# Single substitutions in a minibinder designed against a molybdopterin synthase sulfur carrier subunit

Target sequence: MTRVSDKVTIQVRYFAGARAAAGIQEENIALPAGATVADAARAVSERHGEKLSGVLTACSFLLDGIAVRSPATRLSDGTQLDVLPPFAGG

Starting binder sequence: QSVPELFAAEAYEIARERGFSRREAREIAGRIKDVLELQGKVDEEASYEFFLELLNHMIERAERRRAQ

Folding the sequences together gives this model.
């Protein structure tokens, strides 16, 4: 439980091999305000175990359809985070 | 012409055929190009199925924006 007044909720959507590793196509997660893409990646890794965490090392991410170039990018409430494995099927 | 550029051109044409403006089609194409370049993939054959999935995703997002 955070002492910050707000949380952000994002929708995480998994593609291809990431979807297989997570066992689910999409889910909502809540994170403390100020959370980054790296924080979201860690949260879903912890939630879904080593299958997903192994795949995530090779994944790219989109926030609302825009490629994430830095894992330090902050999340906004209500955004969609897409988890994209490598083209060759990851 | 690089693989990301080839796929961006195809994405542009498909978006235009779907009724998106030139601005919208350029945005869709540009986002696809950015993703493909970020991942460093240049193999056209291995990338095509991923491209189609990404294109459909971007079109769906663009359609939701137009509905608002």
């Amino acid at each position: 439980m955070t002492r910050v007044s707000d949380k952000v909720t994002i929708q995480v959507r998994y593609f291809a091999g990431a979807r297989a590793a997570a066992g689910i196509q999409e889910e909502n997660i809540a994170l403390p305000a100020g959370a980054t893409v790296a924080d979201a990646a860690r949260a879903v890794s912890e939630r879904h175990g080593e299958k997903l965490s192994g795949v995530l090392t090779a994944c790219s991410f989109l926030l609302d359809g825009i490629a994430v170039r830095s894992p330090a990018t902050r999340l906004s409430d209500g955004t969609q985070l897409d988890v994209l494995p490598p083209f060759a099927g990851g | 012409q690089s693989v990301p550029e080839l796929f961006a051109a195809e994405a542009y044409e498909i978006a235009r055929e779907r009724g998106f403006s030139r601005r919208e089609a350029r945005e869709i194409a540009g986002r696809i190009k950015d993703v493909l370049e970020l991942q460093g993939k240049v193999d056209e054959e291995a990338s095509y199925e991923f491209f189609l999935e990404l294109l459909n995703h971007m079109i769906e997002r663009a359609e939701r924006r137009r509905a608002q």

The target is the molybdopterin synthase sulfur carrier subunit from Actinomycetes, or possibly one domain of it, and the binder is a helical protein of 68 residues. The site on the target includes hydrophobic strand residues (Phe15, Leu62, Leu84), polar and charged residues (Arg13, Arg19, Ser60, Gln80, Asp82), a loop from Asp64 to Arg69, and the C-terminal tail from Pro85 to Gly89.

All structures and effects on binding are computed by a model, not measured. Each design makes one substitution in the working design, meaning the best binder sequence up to that point.

## Lysine in place of Ala46

Ala46 lies in the binder's third helix. The starting design cannot be placed reliably on the target, so the alanine has no assignable contacts. With lysine, the design is far more likely to bind, by the model, and becomes the working design. Lys46 only grazes target Ala88, which does not explain so large a gain.

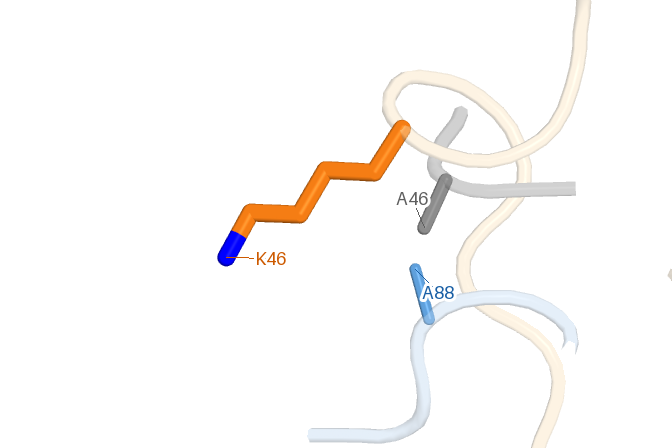
Lysine in place of Ala46 near target Ala88, with the old side chain in gray, the new one in orange and the target residue in blue. Dashes in these pictures mark polar contacts in a single prediction; a bond that most other predictions lack is treated as absent in the text.

## Glutamine in place of Arg31

Arg31, in the binder's second helix, hydrogen-bonds to the backbone of target Asp64 and rests against Ile66. The predicted effect of glutamine is negative. It still meets target Ile66 but bonds to the backbone of Ala67 instead. Other contacts rearrange, with binder Val35 leaving target Leu62 and Ala67, so the shorter side chain may seat the helix less well.

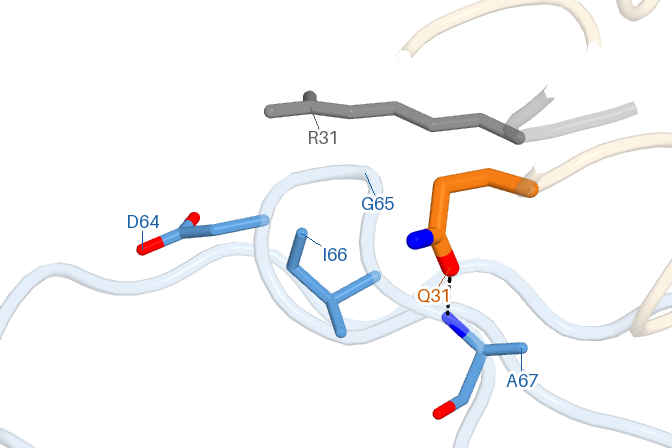
Glutamine in place of Arg31, with target Asp64, Ile66 and Ala67.

## Glycine in place of Ser47

Ser47, in the binder's third helix, lies against target Phe87 and hydrogen-bonds to its backbone. Glycine has a large negative predicted effect. Little contact with Phe87 remains here, and binder Asp43 also loses its backbone bond to that residue. The serine hydroxyl probably helps secure the tail, and glycine may loosen the helix as well.

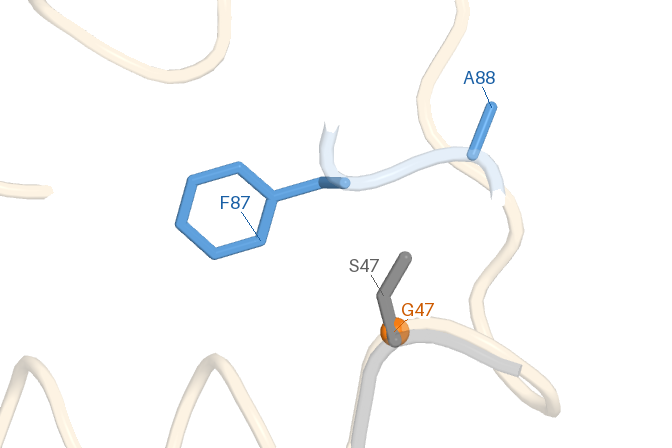
Glycine in place of Ser47, with target Phe87 and Ala88.

## Tryptophan in place of Glu53

From the third helix, binder Glu53 forms a salt bridge with target Arg19, bonds to the Ala16 backbone and touches Phe15. By the model, tryptophan makes binding far less likely. No dependable binding arrangement emerges. Loss of the carboxylate, the bulk of the indole, or both could be responsible.

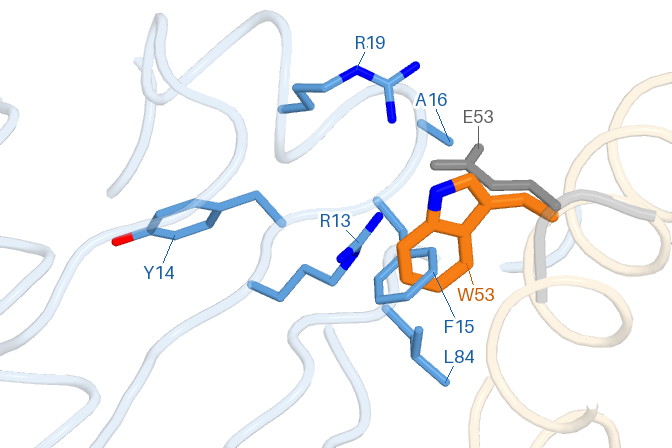
Tryptophan in place of Glu53, overlaid on the earlier design's pose, with target Phe15, Ala16 and Arg19.

## Isoleucine in place of Ser47

This design puts a branched hydrocarbon where binder Ser47 bonds to the backbone of target Phe87. The predicted effect is strongly negative, and the binder's position becomes uncertain. Isoleucine has no side-chain group to make that bond and may be too bulky so near the tail.

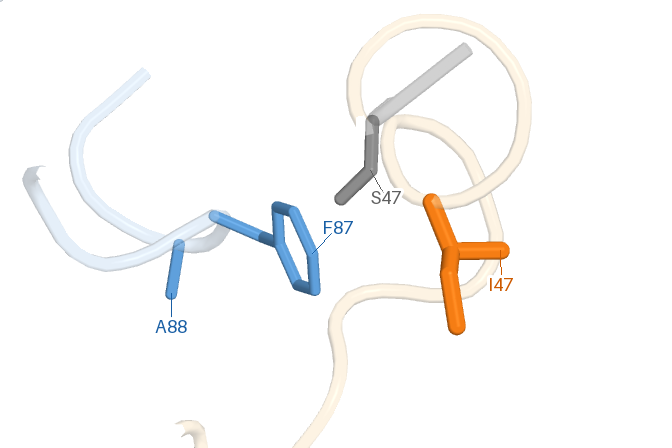
Isoleucine in place of Ser47, beside target Phe87 and Ala88.

## Lysine in place of Arg61

Binder Arg61, in the third helix, engages target Asp64 through packing, a salt bridge and a bond to its backbone, and also hydrogen-bonds to Gln80. The lysine design is less likely to bind, by the model. Only the Gln80 bond survives at this position. Charge alone seems insufficient, perhaps because spanning both partners takes arginine's longer reach and forked guanidinium group.

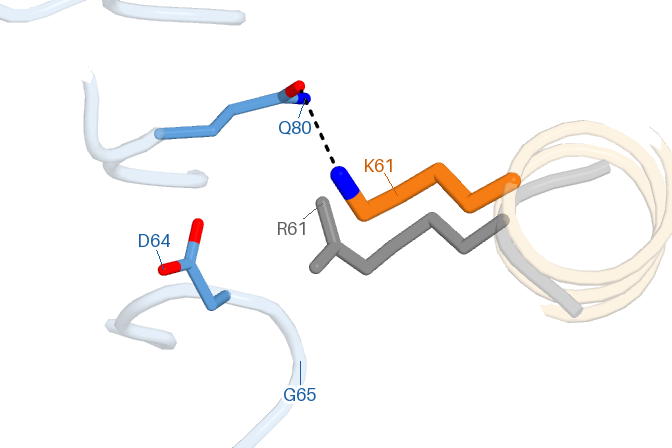
Lysine in place of Arg61, with target Asp64, Gly65 and Gln80.

## Phenylalanine in place of Ser47

An aromatic ring replaces the hydroxyl of binder Ser47, the hydrogen-bonding partner of target Phe87. The model rates binding as far less likely. The new ring meets Phe87 without the bond, while binder Arg31, Val35 and Leu36 lose packing against target Ile66, Ala67 and Phe87, respectively. Its bulk may push the second helix away.

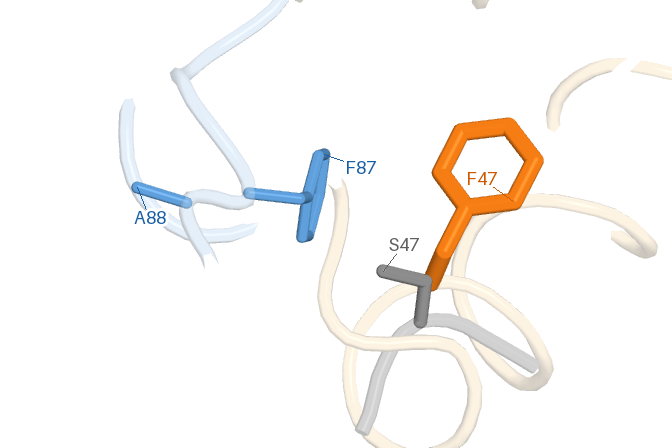
Phenylalanine in place of Ser47, near target Phe87 and Ala88.

## Serine in place of Phe50

Phe50, in the binder's third helix, covers a hydrophobic patch formed by target Phe15, Ala16, Leu84, Pro85 and Phe87. Serine has a negative predicted effect. It reaches only Phe87, and a new contact between binder Leu54 and that ring does not compensate. A small polar residue probably leaves the patch underfilled.

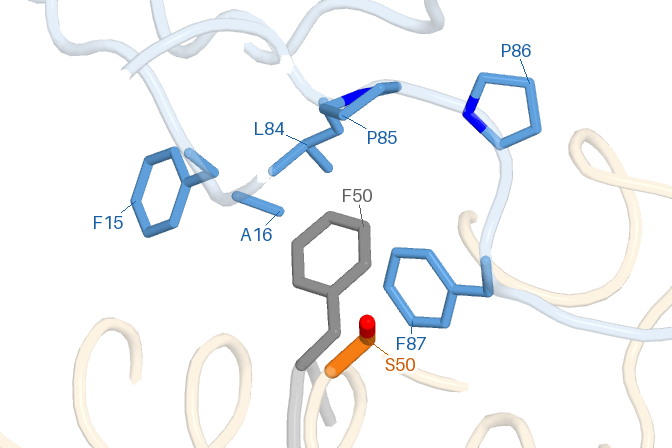
Serine in place of Phe50, with target Phe15, Leu84, Pro85 and Phe87.

## Tyrosine in place of Asp34

Asp34, in the binder's second helix, forms a salt bridge with target Arg69. With tyrosine, the predicted effect is large and negative, and the complex is too uncertain to assign contacts. Removing the charge pair is a plausible cause, although crowding by the ring could also contribute.

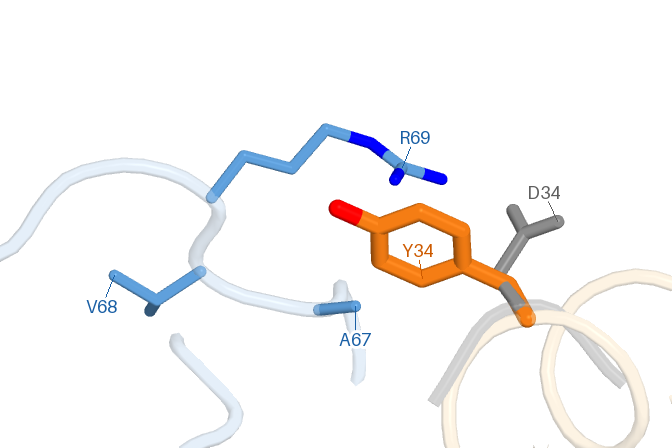
Tyrosine in place of Asp34, overlaid on the earlier design's pose, with target Ala67, Val68 and Arg69.

## Methionine in place of Phe50

Here a flexible hydrophobic chain replaces binder Phe50, which spans target Phe15 and the tail. This design is less likely to bind, by the model. Methionine keeps target Ala16, Leu84, Pro85 and Phe87 but misses Phe15, and binder Asp43 loses its hold on the tail. Serine also misses Phe15, which suggests that this contact matters.

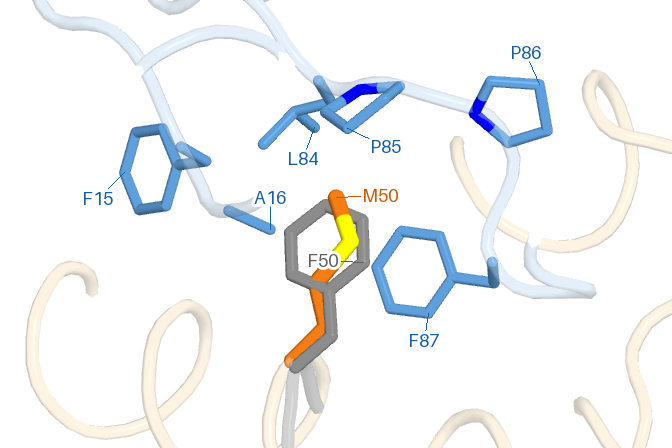
Methionine in place of Phe50, with target Phe15, Ala16 and Leu84 to Phe87.

## Isoleucine in place of His57

Binder His57, in the third helix, lies against target Phe15 and Asp82 and hydrogen-bonds to Gln80 and Asp82. The predicted effect of isoleucine is strongly negative. It contacts target Phe15, Leu62 and Leu84, but the hydrogen bonds vanish and the second helix loses some packing. Hydrophobic contact apparently cannot replace the imidazole's polar interactions.

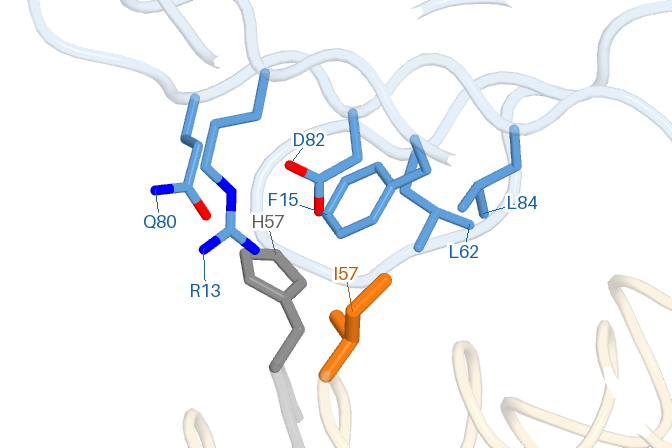
Isoleucine in place of His57, with target Phe15, Leu62, Gln80, Asp82 and Leu84.

## Alanine in place of Val35

Val35 projects from the binder's second helix onto target Leu62, Ala67 and Leu84. Alanine makes binding less likely, by the model. It only brushes Leu62 and Leu84. Binder Leu38 gains contact with target Ser60 and Ala67 while binder Asp43 releases the tail, suggesting that the binder shifts around the vacated space.

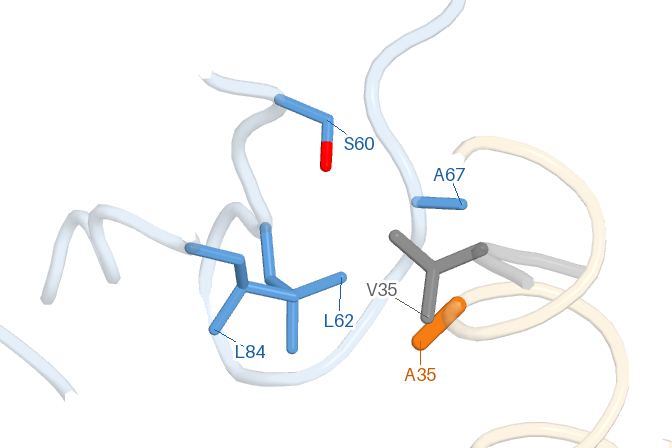
Alanine in place of Val35, with target Ser60, Leu62, Ala67 and Leu84.

## Tryptophan in place of Met58

Met58, in the binder's third helix, rests on Gly65 in the target loop. Tryptophan has a large negative predicted effect and leaves no trustworthy placement. Glycine lets a neighbor approach the backbone closely, and a rigid indole may not fit that space.

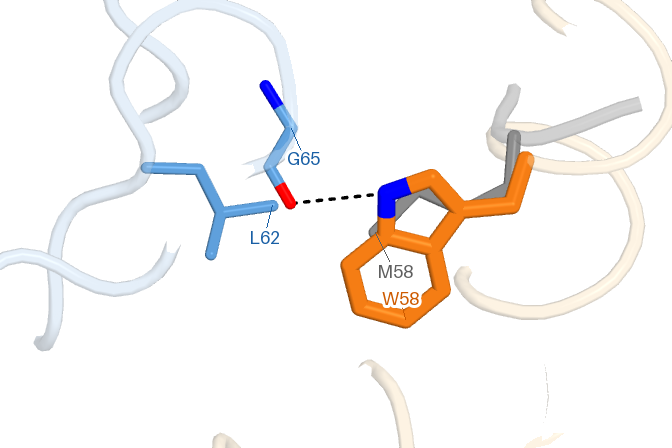
Tryptophan in place of Met58, with target Leu62 and Gly65.

## Asparagine in place of Met58

A shorter, polar side chain now replaces binder Met58 opposite target Gly65. Binding is far less likely, by the model, and the arrangement is again unresolved. Together with tryptophan, this suggests a need for a nonpolar residue of moderate size, either for the target contact or for the binder's own fold.

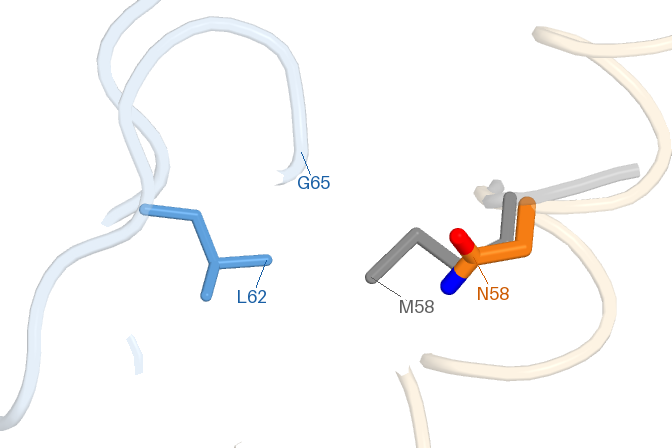
Asparagine in place of Met58, near target Leu62 and Gly65.

## Leucine in place of Phe50

A branched aliphatic residue replaces binder Phe50 over target Phe15, Ala16, Leu84, Pro85 and Phe87. The predicted effect is positive, and the working design now carries Leu50 alongside Lys46. Leucine gives up Ala16 and Leu84 but, unlike serine or methionine, still links Phe15 to Pro85 and Phe87. It may fit between them more comfortably than the ring, though the contacts alone do not explain the gain.

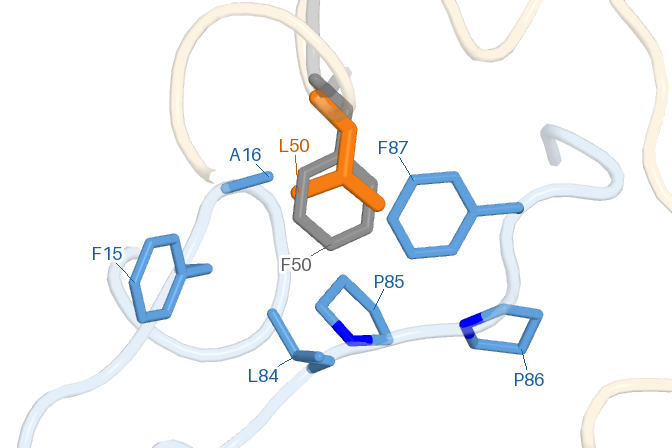
Leucine in place of Phe50, with target Phe15, Pro85 and Phe87.

## Tryptophan in place of Lys46

In the new working design, binder Lys46 lies against target Gly89. Tryptophan makes the design far less likely to bind, by the model. It hardly meets Gly89, and binder Leu38 loses target Arg69. Since alanine also fares poorly, a long, flexible, positive side chain may suit the region near the target's C-terminus, although no salt bridge is seen.

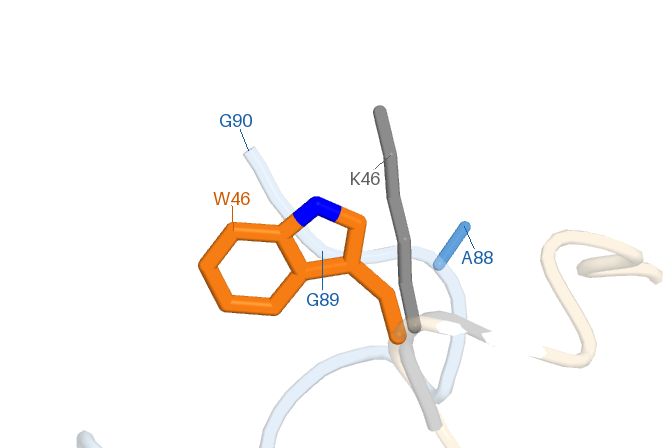
Tryptophan in place of Lys46, with target Ala88, Gly89 and Gly90.

## Isoleucine in place of Gln39

Gln39, in the binder's second helix, hydrogen-bonds to target Ser60 and the backbones of Pro85 and Phe87, while nestling against Ser60, Pro86 and Phe87. The predicted effect of isoleucine is strongly negative, with no reliable complex. Its side chain cannot make these bonds, which probably help fix the tail against the binder.

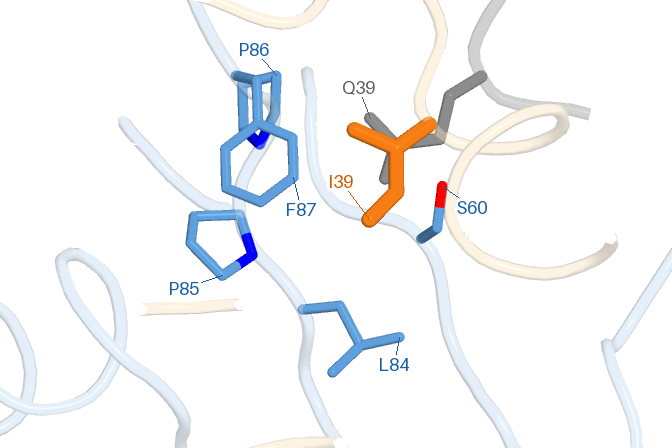
Isoleucine in place of Gln39, with target Ser60, Pro85, Pro86 and Phe87.

## Aspartate in place of Glu10

Glu10, in the binder's first helix, has no persistent contact with the target. The predicted effect of aspartate is about neutral, and the working design keeps glutamate. Aspartate likewise finds no steady partner, as expected of a conservative substitution away from the interface.

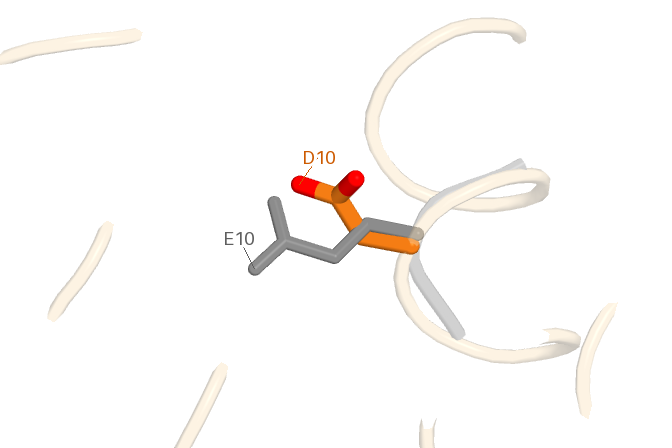
Aspartate in place of Glu10, with no target residue near enough to draw.

## Methionine in place of Gln39

A nonpolar chain of similar length replaces binder Gln39, whose amide bonds to target Ser60 and the tail backbone. By the model, binding is far less likely. Methionine retains only packing against target Phe87, and binder Asp43 and Lys46 lose their tail contacts. As with isoleucine, the missing amide is the likely cause.

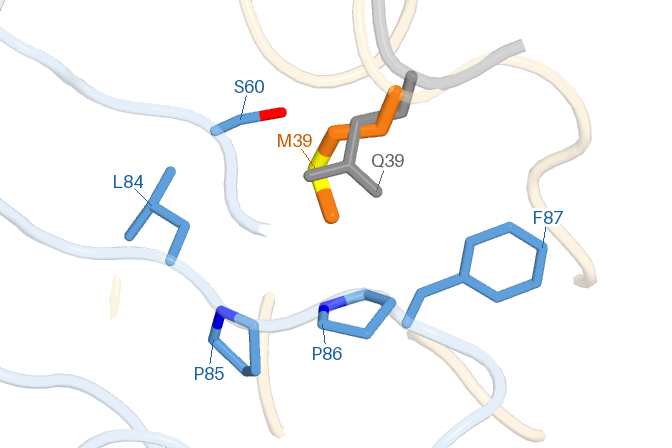
Methionine in place of Gln39, with target Ser60 and Leu84 to Phe87.

## The design with Lys46 and Leu50

The best design overall has lysine in place of Ala46 and leucine in place of Phe50. It is far more likely to bind than the starting design, by the model, and its interface is predicted with confidence.

Final binder sequence: QSVPELFAAEAYEIARERGFSRREAREIAGRIKDVLELQGKVDEEKSYELFLELLNHMIERAERRRAQ

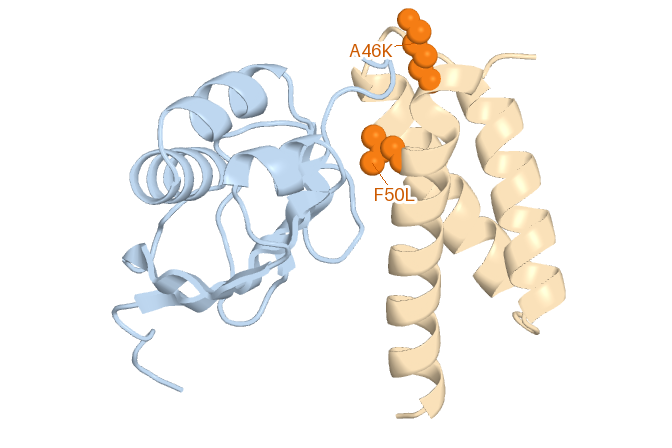
The final complex, with the target in pale blue, the binder in pale orange and the substituted side chains, Lys46 and Leu50, as orange spheres.

The predictions favor a binder whose second and third helices hold the target's tail through hydrogen bonds. Glutamine at position 39, serine at 47 and the backbone of Asp43 all bond to the backbone of target Phe87, with lysine preferred nearby at 46. Nonpolar side chains of moderate size suit the packing positions: valine at 35 against target Leu62 and Leu84, leucine at 50 between target Phe15 and the tail, and methionine at 58 over target Gly65.

Around these, the favored polar residues are binder Arg31 for the target Asp64 backbone, Glu53 for target Arg19, His57 for target Gln80 and Asp82, and Arg61 for target Asp64 and Gln80. Aspartate is also preferred to tyrosine at binder position 34, although its earlier salt bridge with target Arg69 is not among the final contacts. The predictions disfavor trading hydrogen-bonding side chains for hydrophobic ones, shortening either arginine, putting very small residues at 35 or 50 or glycine at 47, and introducing bulky aromatic rings at 34, 46, 47, 53 or 58.